Designing an antibody against a Methylomonas UPF0235 protein

The target is BJL95_14250, a UPF0235 family protein from Methylomonas, and the sequence used may be one domain of it. The site is a surface of beta strands, bordered by a short helical stretch and a loop rich in aromatic residues.

Target sequence: MSFCAWDGDVLVLNVLGTPSAKRDVIGKPKGAQLKISVTATPEDGKATDHMVRFLAREFGVTIKDIQVVFGQYHINKQLRIRMPKRLPPVVEAELAASASR

The binder is an antibody Fv with a heavy and a light chain, each numbered sequentially.

Starting design: VH: EVQLVESGPALVKPTQTLTLTCSFSGFSLSTSDLGASWIRQPPGKALEWLALILYQNGKDYITYSSSLKTRLTISKDTSKSQVVLTMTNMDPVDTATYYCARNVEDRGSGSLIFDLWGRGTLVTVSS VL: QPVLTQPPSASGTPGQRVTISCSGSSSNIGSFGISWYQQVPGTAPKLLIYGNSKRPSGVPDRFSGSKSATSASLAISGLQSEDEADYYCAAKILGVGVETVFGGGTKLTVL

The predicted pose of the binder on its target:
Amino acid sequence: MSFCAWDGDVLVLNVLGTPSAKRDVIGKPKGAQLKISVTATPEDGKATDHMVRFLAREFGVTIKDIQVVFGQYHINKQLRIRMPKRLPPVVEAELAASASR
Amino acid sequence: EVQLVESGPALVKPTQTLTLTCSFSGFSLSTSDLGASWIRQPPGKALEWLALILYQNGKDYITYSSSLKTRLTISKDTSKSQVVLTMTNMDPVDTATYYCARNVEDRGSGSLIFDLWGRGTLVTVSS
Amino acid sequence: QPVLTQPPSASGTPGQRVTISCSGSSSNIGSFGISWYQQVPGTAPKLLIYGNSKRPSGVPDRFSGSKSATSASLAISGLQSEDEADYYCAAKILGVGVETVFGGGTKLTVL
Repeated sequence: MSFCAWDGDVLVLNVLGTPSAKRDVIGKPKGAQLKISVTATPEDGKATDHMVRFLAREFGVTIKDIQVVFGQYHINKQLRIRMPKRLPPVVEAELAASASR
Repeated sequence: EVQLVESGPALVKPTQTLTLTCSFSGFSLSTSDLGASWIRQPPGKALEWLALILYQNGKDYITYSSSLKTRLTISKDTSKSQVVLTMTNMDPVDTATYYCARNVEDRGSGSLIFDLWGRGTLVTVSS
Repeated sequence: QPVLTQPPSASGTPGQRVTISCSGSSSNIGSFGISWYQQVPGTAPKLLIYGNSKRPSGVPDRFSGSKSATSASLAISGLQSEDEADYYCAAKILGVGVETVFGGGTKLTVL
């Protein structure tokens, strides 16, 4: 099971979030999820809002291009990123590996 | 009062397209964390989830059962407080009670649950 | 091959404790947890347990839920005749589209 895939122009990303971390980091895969750390606390979905802002910069999109499908208030999330202009190396590698399968 | 009510034809002929409407009251599907699903149950058989429409982050998210997705379309009309399911090319094996249900995200587990169900509507597919 | 596997039937006598199992995988039960639905014959399902072990308002505390990494269990203590119903577990399965699946259901008979 891959942690990401294309759905048309939309990148679907399955995330295992770590709030209250020392820095914002796109981490390594863990099973069918990509680990992502953010510095924000988990209260009232603030960590997810922070993560969306962080990922908007990393994928070269605006926050309006990222939809939290589920997990606004939980560490297990699915995000939909419309027409990303950049791909983090771990995402690019996974998409390349999935295309050859 | 918070409720959902299914409506549609009781009898459909094979090959016809089924259209079902879920009318809801007491909540909005333009609010985050809420969605609607269609679930069916053939007589004497198990529940089968069909489709979900969910409003999140200013956008609708729609997904279908992978085995039936070529036959299904789900949509909503928030001005009428309705969710509509269309299922093409009906067959006698599609005879079932069709339910609509509200989805809510449980913050603790992150799961989408069916916290409110309509009474269901029986659709018979027969010539 | 069902994604969530339940025994097709279970039985008990009034006052006893009955358990109903739901077997899945780490990618559904392990990641998102499980919910349980009760369906009395002739009626719509209703939510019985969510978030693995939480009860909605109006569900008696003799209904309880638990899970492991790949399976879940519904327990009914102090079994009563009105508990005779079908019981379904449900969970998300992750992919490009998020799907919800139900177990095959367990028919509980109160003897």

Nothing here rests on a binding measurement: every structure and every effect is computed. Each variant is made from the baseline, the best design so far, and compared with it.

What happens when heavy p.Asp33Pro puts a proline into CDR-H1?

Prediction: affinity is essentially unchanged, and the baseline stays. Aspartate only grazes target Tyr73, and proline does the same. Trading a charge for a rigid ring probably matters little because this position has so little hold on the target.

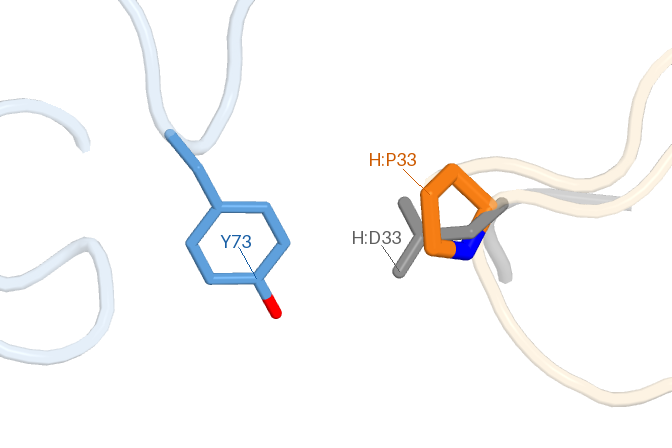
Heavy p.Asp33Pro beside target Tyr73, with the old side chain gray, the new one orange and target residues blue. Throughout, dashed lines are the polar contacts of just the one model drawn; some don't hold up in repeat predictions, and the text doesn't count them.

How does the design respond to heavy p.Tyr61Glu in CDR-H2?

Prediction: the variant binds worse and is dropped. Tyr61 lies against target Val69 and Arg80, whereas the glutamate variant cannot be placed reliably. An acid near an arginine may look attractive, but a broad ring can cover both the valine and the arginine's hydrocarbon stem, which glutamate is unlikely to do.

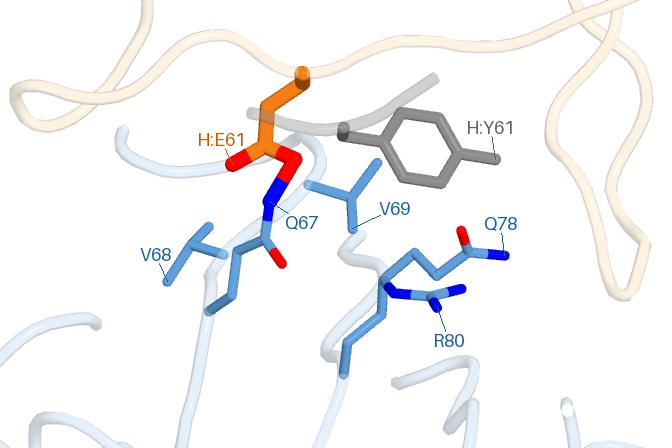
Heavy p.Tyr61Glu with target Gln67, Val69 and Arg80.

What does heavy p.Arg107Ile do in CDR-H3?

Prediction: affinity decreases, so arginine stays. Arg107 rests on target Tyr73, and with isoleucine no dependable complex emerges. Arginine's flat, charged end can stack on an aromatic ring, and a short, branched side chain may be a poor substitute.

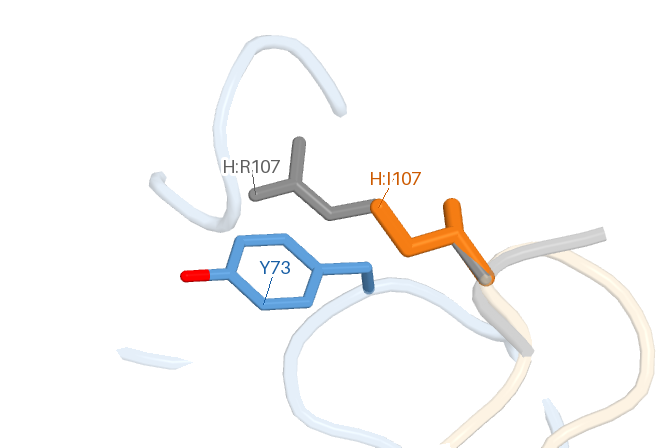
Heavy p.Arg107Ile near target Tyr73, with the variant laid onto the baseline's pose.

What follows from combining heavy p.Gly110Tyr with light p.Gly95Pro?

Prediction: the effect is strongly negative, and neither mutation is kept. Heavy Gly110 brushes target Phe70 and His74, while light Gly95 hydrogen-bonds through its backbone to target Gln78. The variant's position is uncertain. Tyrosine could crowd CDR-H3, and proline restricts the CDR-L3 backbone and removes its amide hydrogen, so either could be responsible.

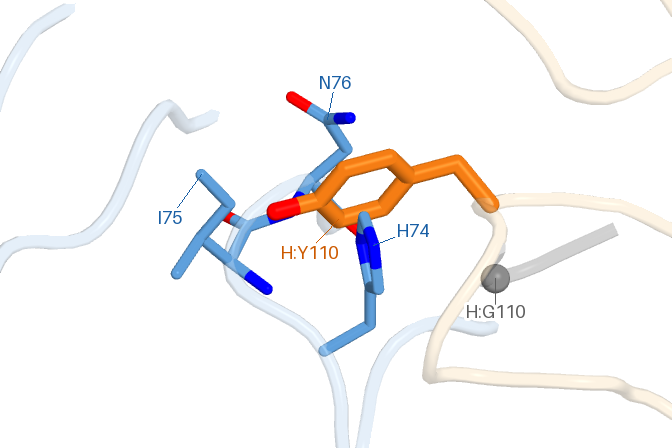
Heavy p.Gly110Tyr near target His74, Ile75 and Asn76, with the variant laid onto the baseline's pose.

How does heavy p.Lys59Arg fare alongside heavy p.Arg107Leu?

Prediction: this pair binds worse and is set aside. In the baseline, Lys59 hydrogen-bonds to the backbone of target Lys64, close to the like charge of target Arg82. The variant yields no trustworthy arrangement to compare. Losing Arg107 from target Tyr73 is a plausible cause, given the isoleucine result, but this pair cannot separate the mutations.

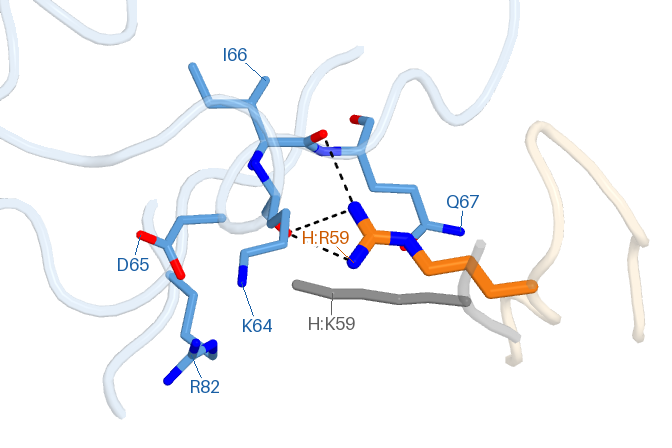
Heavy p.Lys59Arg with target Lys64, Gln67 and Arg82.

What is the effect of light p.Lys92Arg in CDR-L3?

Prediction: affinity decreases, and the baseline stands. Lys92 makes only glancing contact with target Phe70, and the arginine variant has no well-defined binding position. The charge is conserved, and the contacts do not explain the loss.

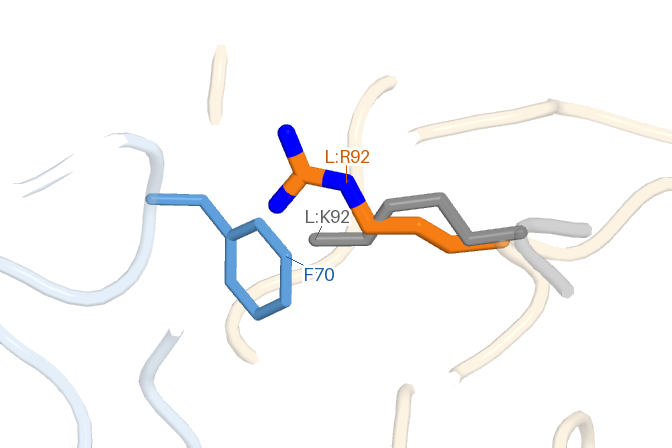
Light p.Lys92Arg beside target Phe70.

Where do heavy p.Leu54Tyr and heavy p.Arg107Lys take the design?

Prediction: the effect is negative, so the pair is discarded. Leu54 in CDR-H2 hardly reaches target Val69, Arg107 lies on target Tyr73, and the new complex is too uncertain to read. Lysine keeps the charge but lacks arginine's flat end. That fits a need for stacking at position 107, though the accompanying mutation leaves the cause open.

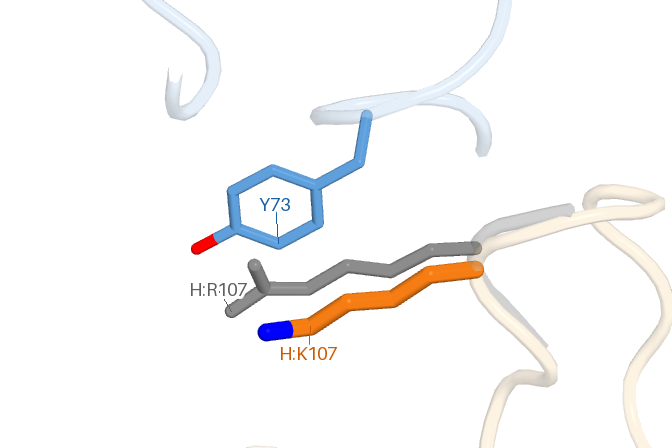
Heavy p.Arg107Lys beside target Tyr73.

What comes of heavy p.Gln56His together with heavy p.Gly110Leu?

Prediction: the variant binds much worse and is not retained. Gln56 sits against target Val69, and Gly110 skims target Phe70 and His74. No reliable placement shows what their replacements do. Both variants that add bulk at heavy 110 fare badly, suggesting a need for glycine's small size or flexibility, although each carries another mutation.

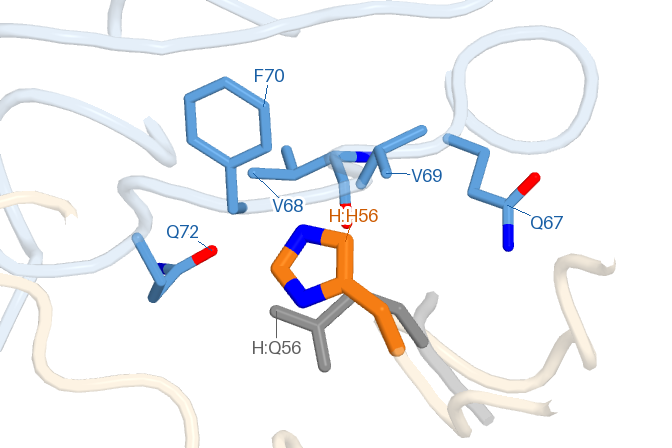
Heavy p.Gln56His near target Val69, Phe70 and Gln72, with the variant laid onto the baseline's pose.

What if heavy p.Lys59Arg is paired with light p.Gly97Arg?

Prediction: affinity increases, and both mutations enter the baseline. Heavy Arg59 keeps the hydrogen bond to the backbone of target Lys64 and now also lies against target Gln67. Arginine's reach and its several hydrogen-bond donors plausibly suit this exposed backbone. Light 97, in CDR-L3, has no lasting target contact as either glycine or arginine. The visible gain is thus at heavy 59, but the credit belongs to the pair.

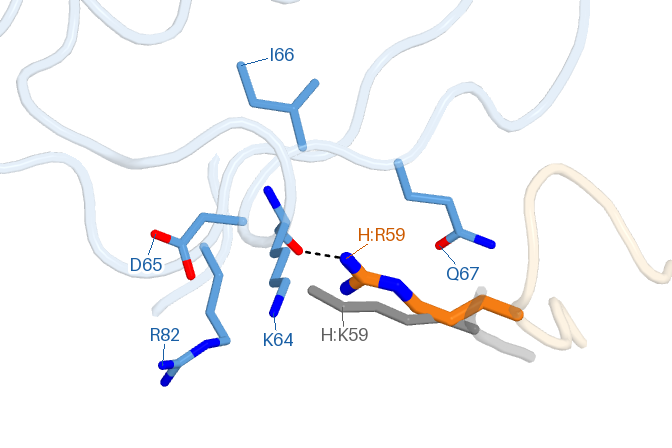
Heavy p.Lys59Arg with target Lys64, Ile66, Gln67 and Arg82.

How does heavy p.Ser109Arg in CDR-H3 compare with this baseline?

Prediction: it binds worse, and serine remains. Ser109 has no persistent contact with the target, and the arginine variant cannot be positioned with confidence. No lost contact accounts for this, although a long, charged side chain might disturb the loop.

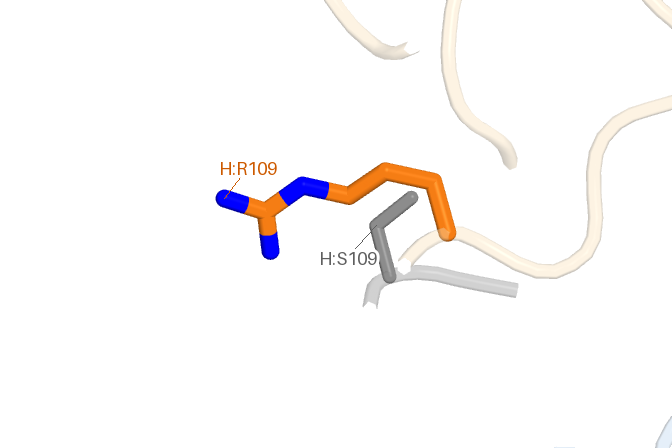
Heavy p.Ser109Arg, with no target residue close enough to be drawn.

What results from heavy p.Tyr61Leu with light p.Val98Ile?

Prediction: affinity decreases sharply, and both mutations are left behind. Heavy Tyr61 covers target Val69 and Arg80, and light Val98 meets target Phe70. The variant gives no dependable structure for the complex. Leucine, like glutamate earlier, removes the ring at heavy 61, but isoleucine's extra carbon at light 98 could also spoil a close fit.

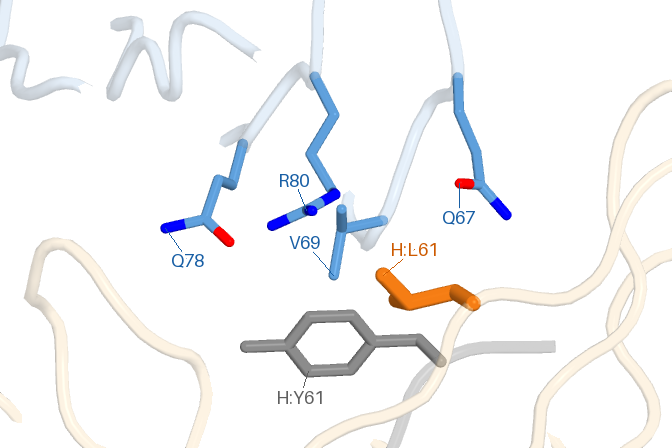
Heavy p.Tyr61Leu with target Val69, Gln78 and Arg80.

What does light p.Ser31Ile bring to CDR-L1?

Prediction: the effect is positive, and this variant becomes the baseline. By this stage Ser31 has only marginal contact with target Asn76. Ile31 presses against that residue and forms a backbone hydrogen bond to it. The branched side chain probably fills space and steadies the loop where its backbone can bond, so a nonpolar residue can suit a polar neighbor.

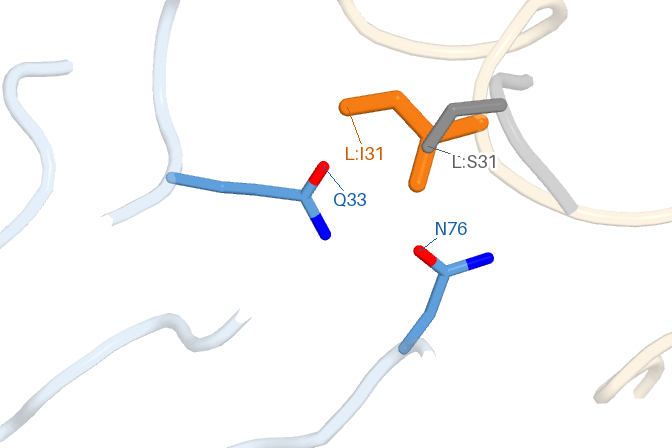
Light p.Ser31Ile with target Gln33 and Asn76.

What happens with light p.Ile31Ser and light p.Leu94Glu together?

Prediction: the variant binds far worse, so the baseline holds. Ile31 packs and bonds at target Asn76, while Leu94 in CDR-L3 now rests on target Asn14 and Ala32. The variant's placement is unresolved. Returning to serine undoes the preceding gain, and glutamate may add the cost of burying a charge, though its share is not isolated.

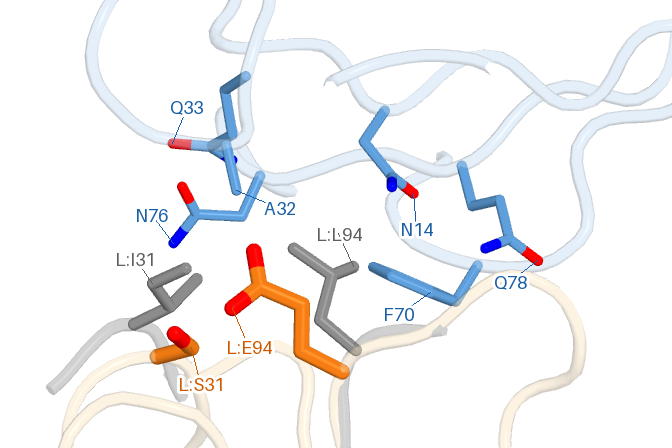
Light p.Leu94Glu and light p.Ile31Ser with target Asn14, Ala32, Gln33 and Asn76.

How does light p.Leu94Asn perform by itself?

Prediction: affinity stays about the same, and leucine is kept. Asparagine gives up leucine's contacts with target Asn14 and Ala32 and settles against target Phe70. The exchange appears to balance out, suggesting that this position accepts a neutral polar side chain.

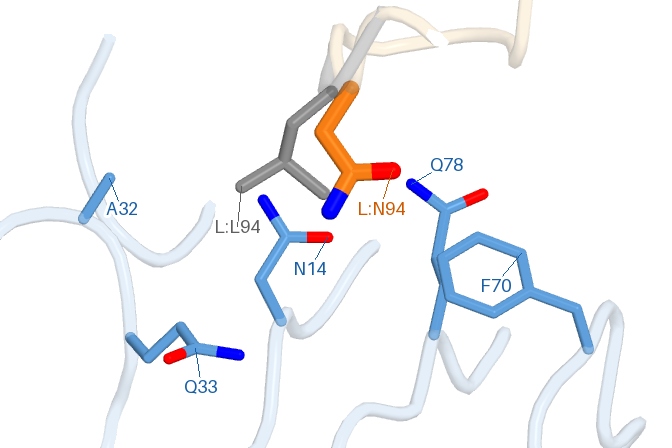
Light p.Leu94Asn with target Asn14, Ala32 and Phe70.

What is the outcome of heavy p.Leu54Tyr with light p.Leu94Gln?

Prediction: this variant binds better, and both mutations are carried forward. Heavy Tyr54 reaches target Phe70, where leucine merely brushed target Val69. Light Gln94 leaves target Ala32, hydrogen-bonds to target Asn14 and the backbone of target Lys77, and packs against target Asn14 and Gln78. Glutamine is one carbon longer than asparagine, which may bring these polar partners within reach.

The surroundings shift too. Heavy Gln56 and Asn57 gain contact with target Gln72, and heavy Tyr61 with target Phe70, while light Phe32 and Lys92 lose their packing on that ring. Neither mutation can be credited alone.

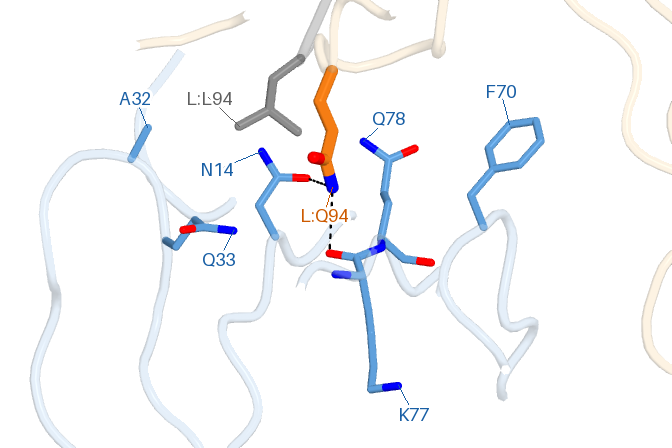
Light p.Leu94Gln with target Asn14, Lys77 and Gln78.

How do light p.Phe32His and light p.Arg97Trp affect the complex?

Prediction: the effect is large and negative, and the pair is rejected. Light Phe32 lies on target Asn76, whereas histidine meets target Phe70. Light Arg97 sits near the like charge of target Arg80, and tryptophan removes that repulsion while packing on target Asp7 and Arg80. Yet heavy Tyr54, Tyr61 and Leu112 all lose contact with target Phe70. The local gains may be outweighed by this rearrangement, which cannot be assigned to either mutation.

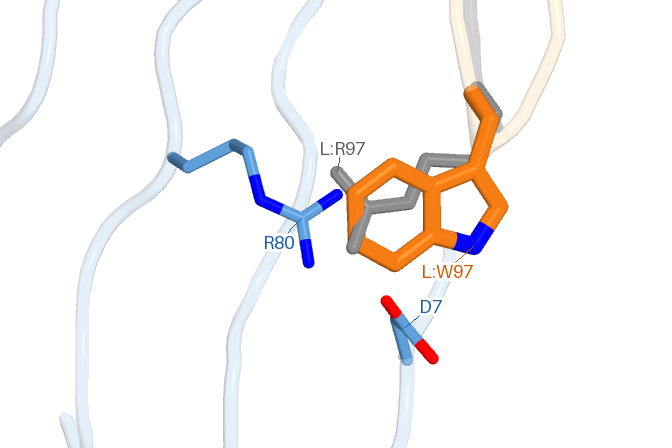
Light p.Arg97Trp with target Asp7 and Arg80.

What does light p.Lys92Phe do in CDR-L3?

Prediction: affinity increases, making this the new baseline. Lysine scarcely meets target Phe70, but phenylalanine packs against it. An uncharged ring probably suits this aromatic surface better than either lysine or arginine.

Light Phe32 also returns to target Phe70, heavy Glu105 hydrogen-bonds to the backbone of target Tyr73, and the backbone of heavy Ser109 bonds to target Asn76. Heavy Tyr54 and Tyr61 leave target Phe70, and heavy Asn57 stops packing on target Gln72. Heavy-chain contact with Phe70 can therefore be given up, perhaps because light-chain rings take over.

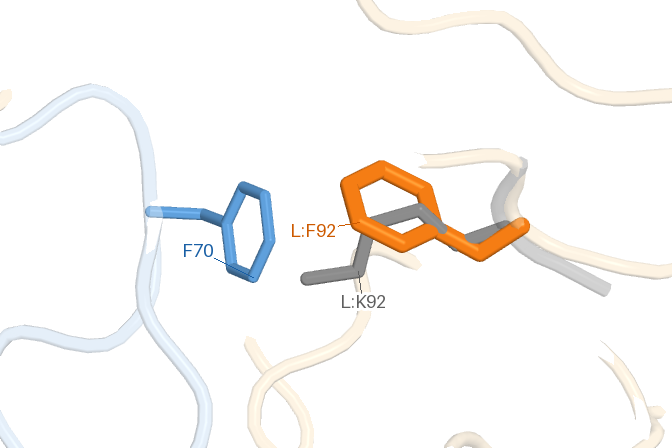
Light p.Lys92Phe beside target Phe70.

What follows from light p.Ile31Leu combined with light p.Phe92Asp?

Prediction: the variant binds much worse, and neither mutation is adopted. Ile31 lies against target Gln33 and Asn76, with a backbone bond to the latter, and Phe92 covers target Phe70. No credible arrangement is found for the variant. Aspartate replaces a useful ring with a charge, a likely source of the loss, although leucine's different branching may contribute.

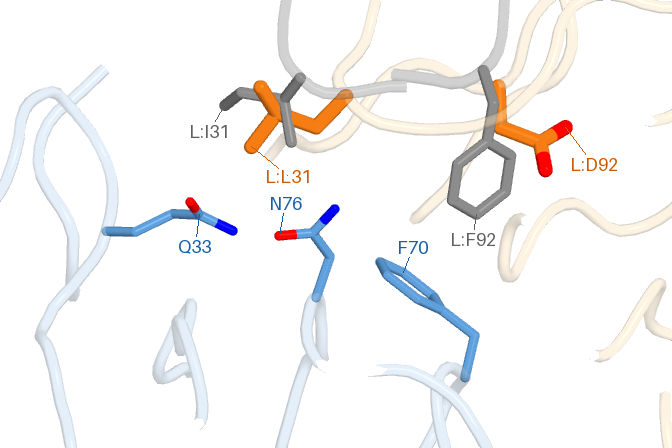
Light p.Ile31Leu and light p.Phe92Asp with target Gln33, Phe70 and Asn76.

The best design overall carries heavy p.Leu54Tyr and p.Lys59Arg with light p.Ser31Ile, p.Lys92Phe, p.Leu94Gln and p.Gly97Arg. It is predicted to bind far better than the starting design, and its interface is modelled with confidence.

Final design: VH: EVQLVESGPALVKPTQTLTLTCSFSGFSLSTSDLGASWIRQPPGKALEWLALIYYQNGRDYITYSSSLKTRLTISKDTSKSQVVLTMTNMDPVDTATYYCARNVEDRGSGSLIFDLWGRGTLVTVSS VL: QPVLTQPPSASGTPGQRVTISCSGSSSNIGIFGISWYQQVPGTAPKLLIYGNSKRPSGVPDRFSGSKSATSASLAISGLQSEDEADYYCAAFIQGVRVETVFGGGTKLTVL

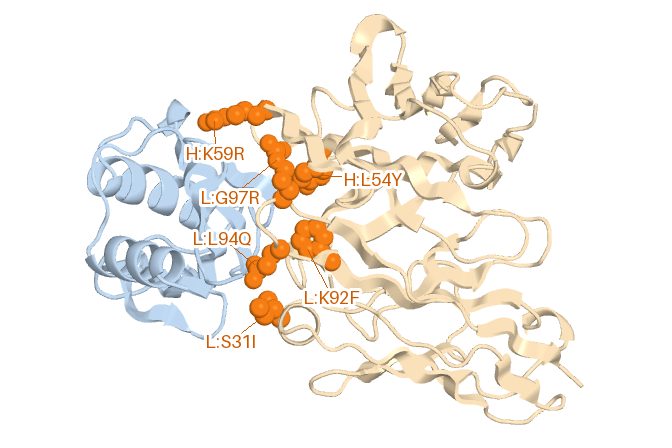
The whole final complex, with the target pale blue, the binder pale orange and the side chains that differ from the start as orange spheres.

What, then, does this target want from a binder? The predictions favor aromatic and nonpolar cover for target Phe70, supplied by light Phe32, Phe92 and Val98. They favor a ring at heavy 61 over target Val69 and Arg80, arginine at heavy 107 against target Tyr73, and isoleucine at light 31 against target Gln33 and Asn76.

Around this packing, the modelled interface relies on polar partners. Heavy Arg59 bonds to the backbone of target Ile63, Lys64 and Ile66. Light Gln94 packs on target Asn14 and Phe70, bonding to Asn14 through its backbone, and light Arg97 forms a salt bridge with target Asp7 despite nearby target Arg80. These mutations arrive in pairs, so their individual worth is less certain. Backbone bonds from heavy Gly108 and Ser109 and light Gly95 hold target His74, Asn76 and Gln78.

The predictions argue against replacing heavy Tyr61 or Arg107, and against arginine at heavy 109 or light 92. On the weaker evidence of paired mutations, they also disfavor bulk at heavy 110, proline at light 95, acidic side chains at light 92 or 94, and histidine at light 32 combined with tryptophan at light 97.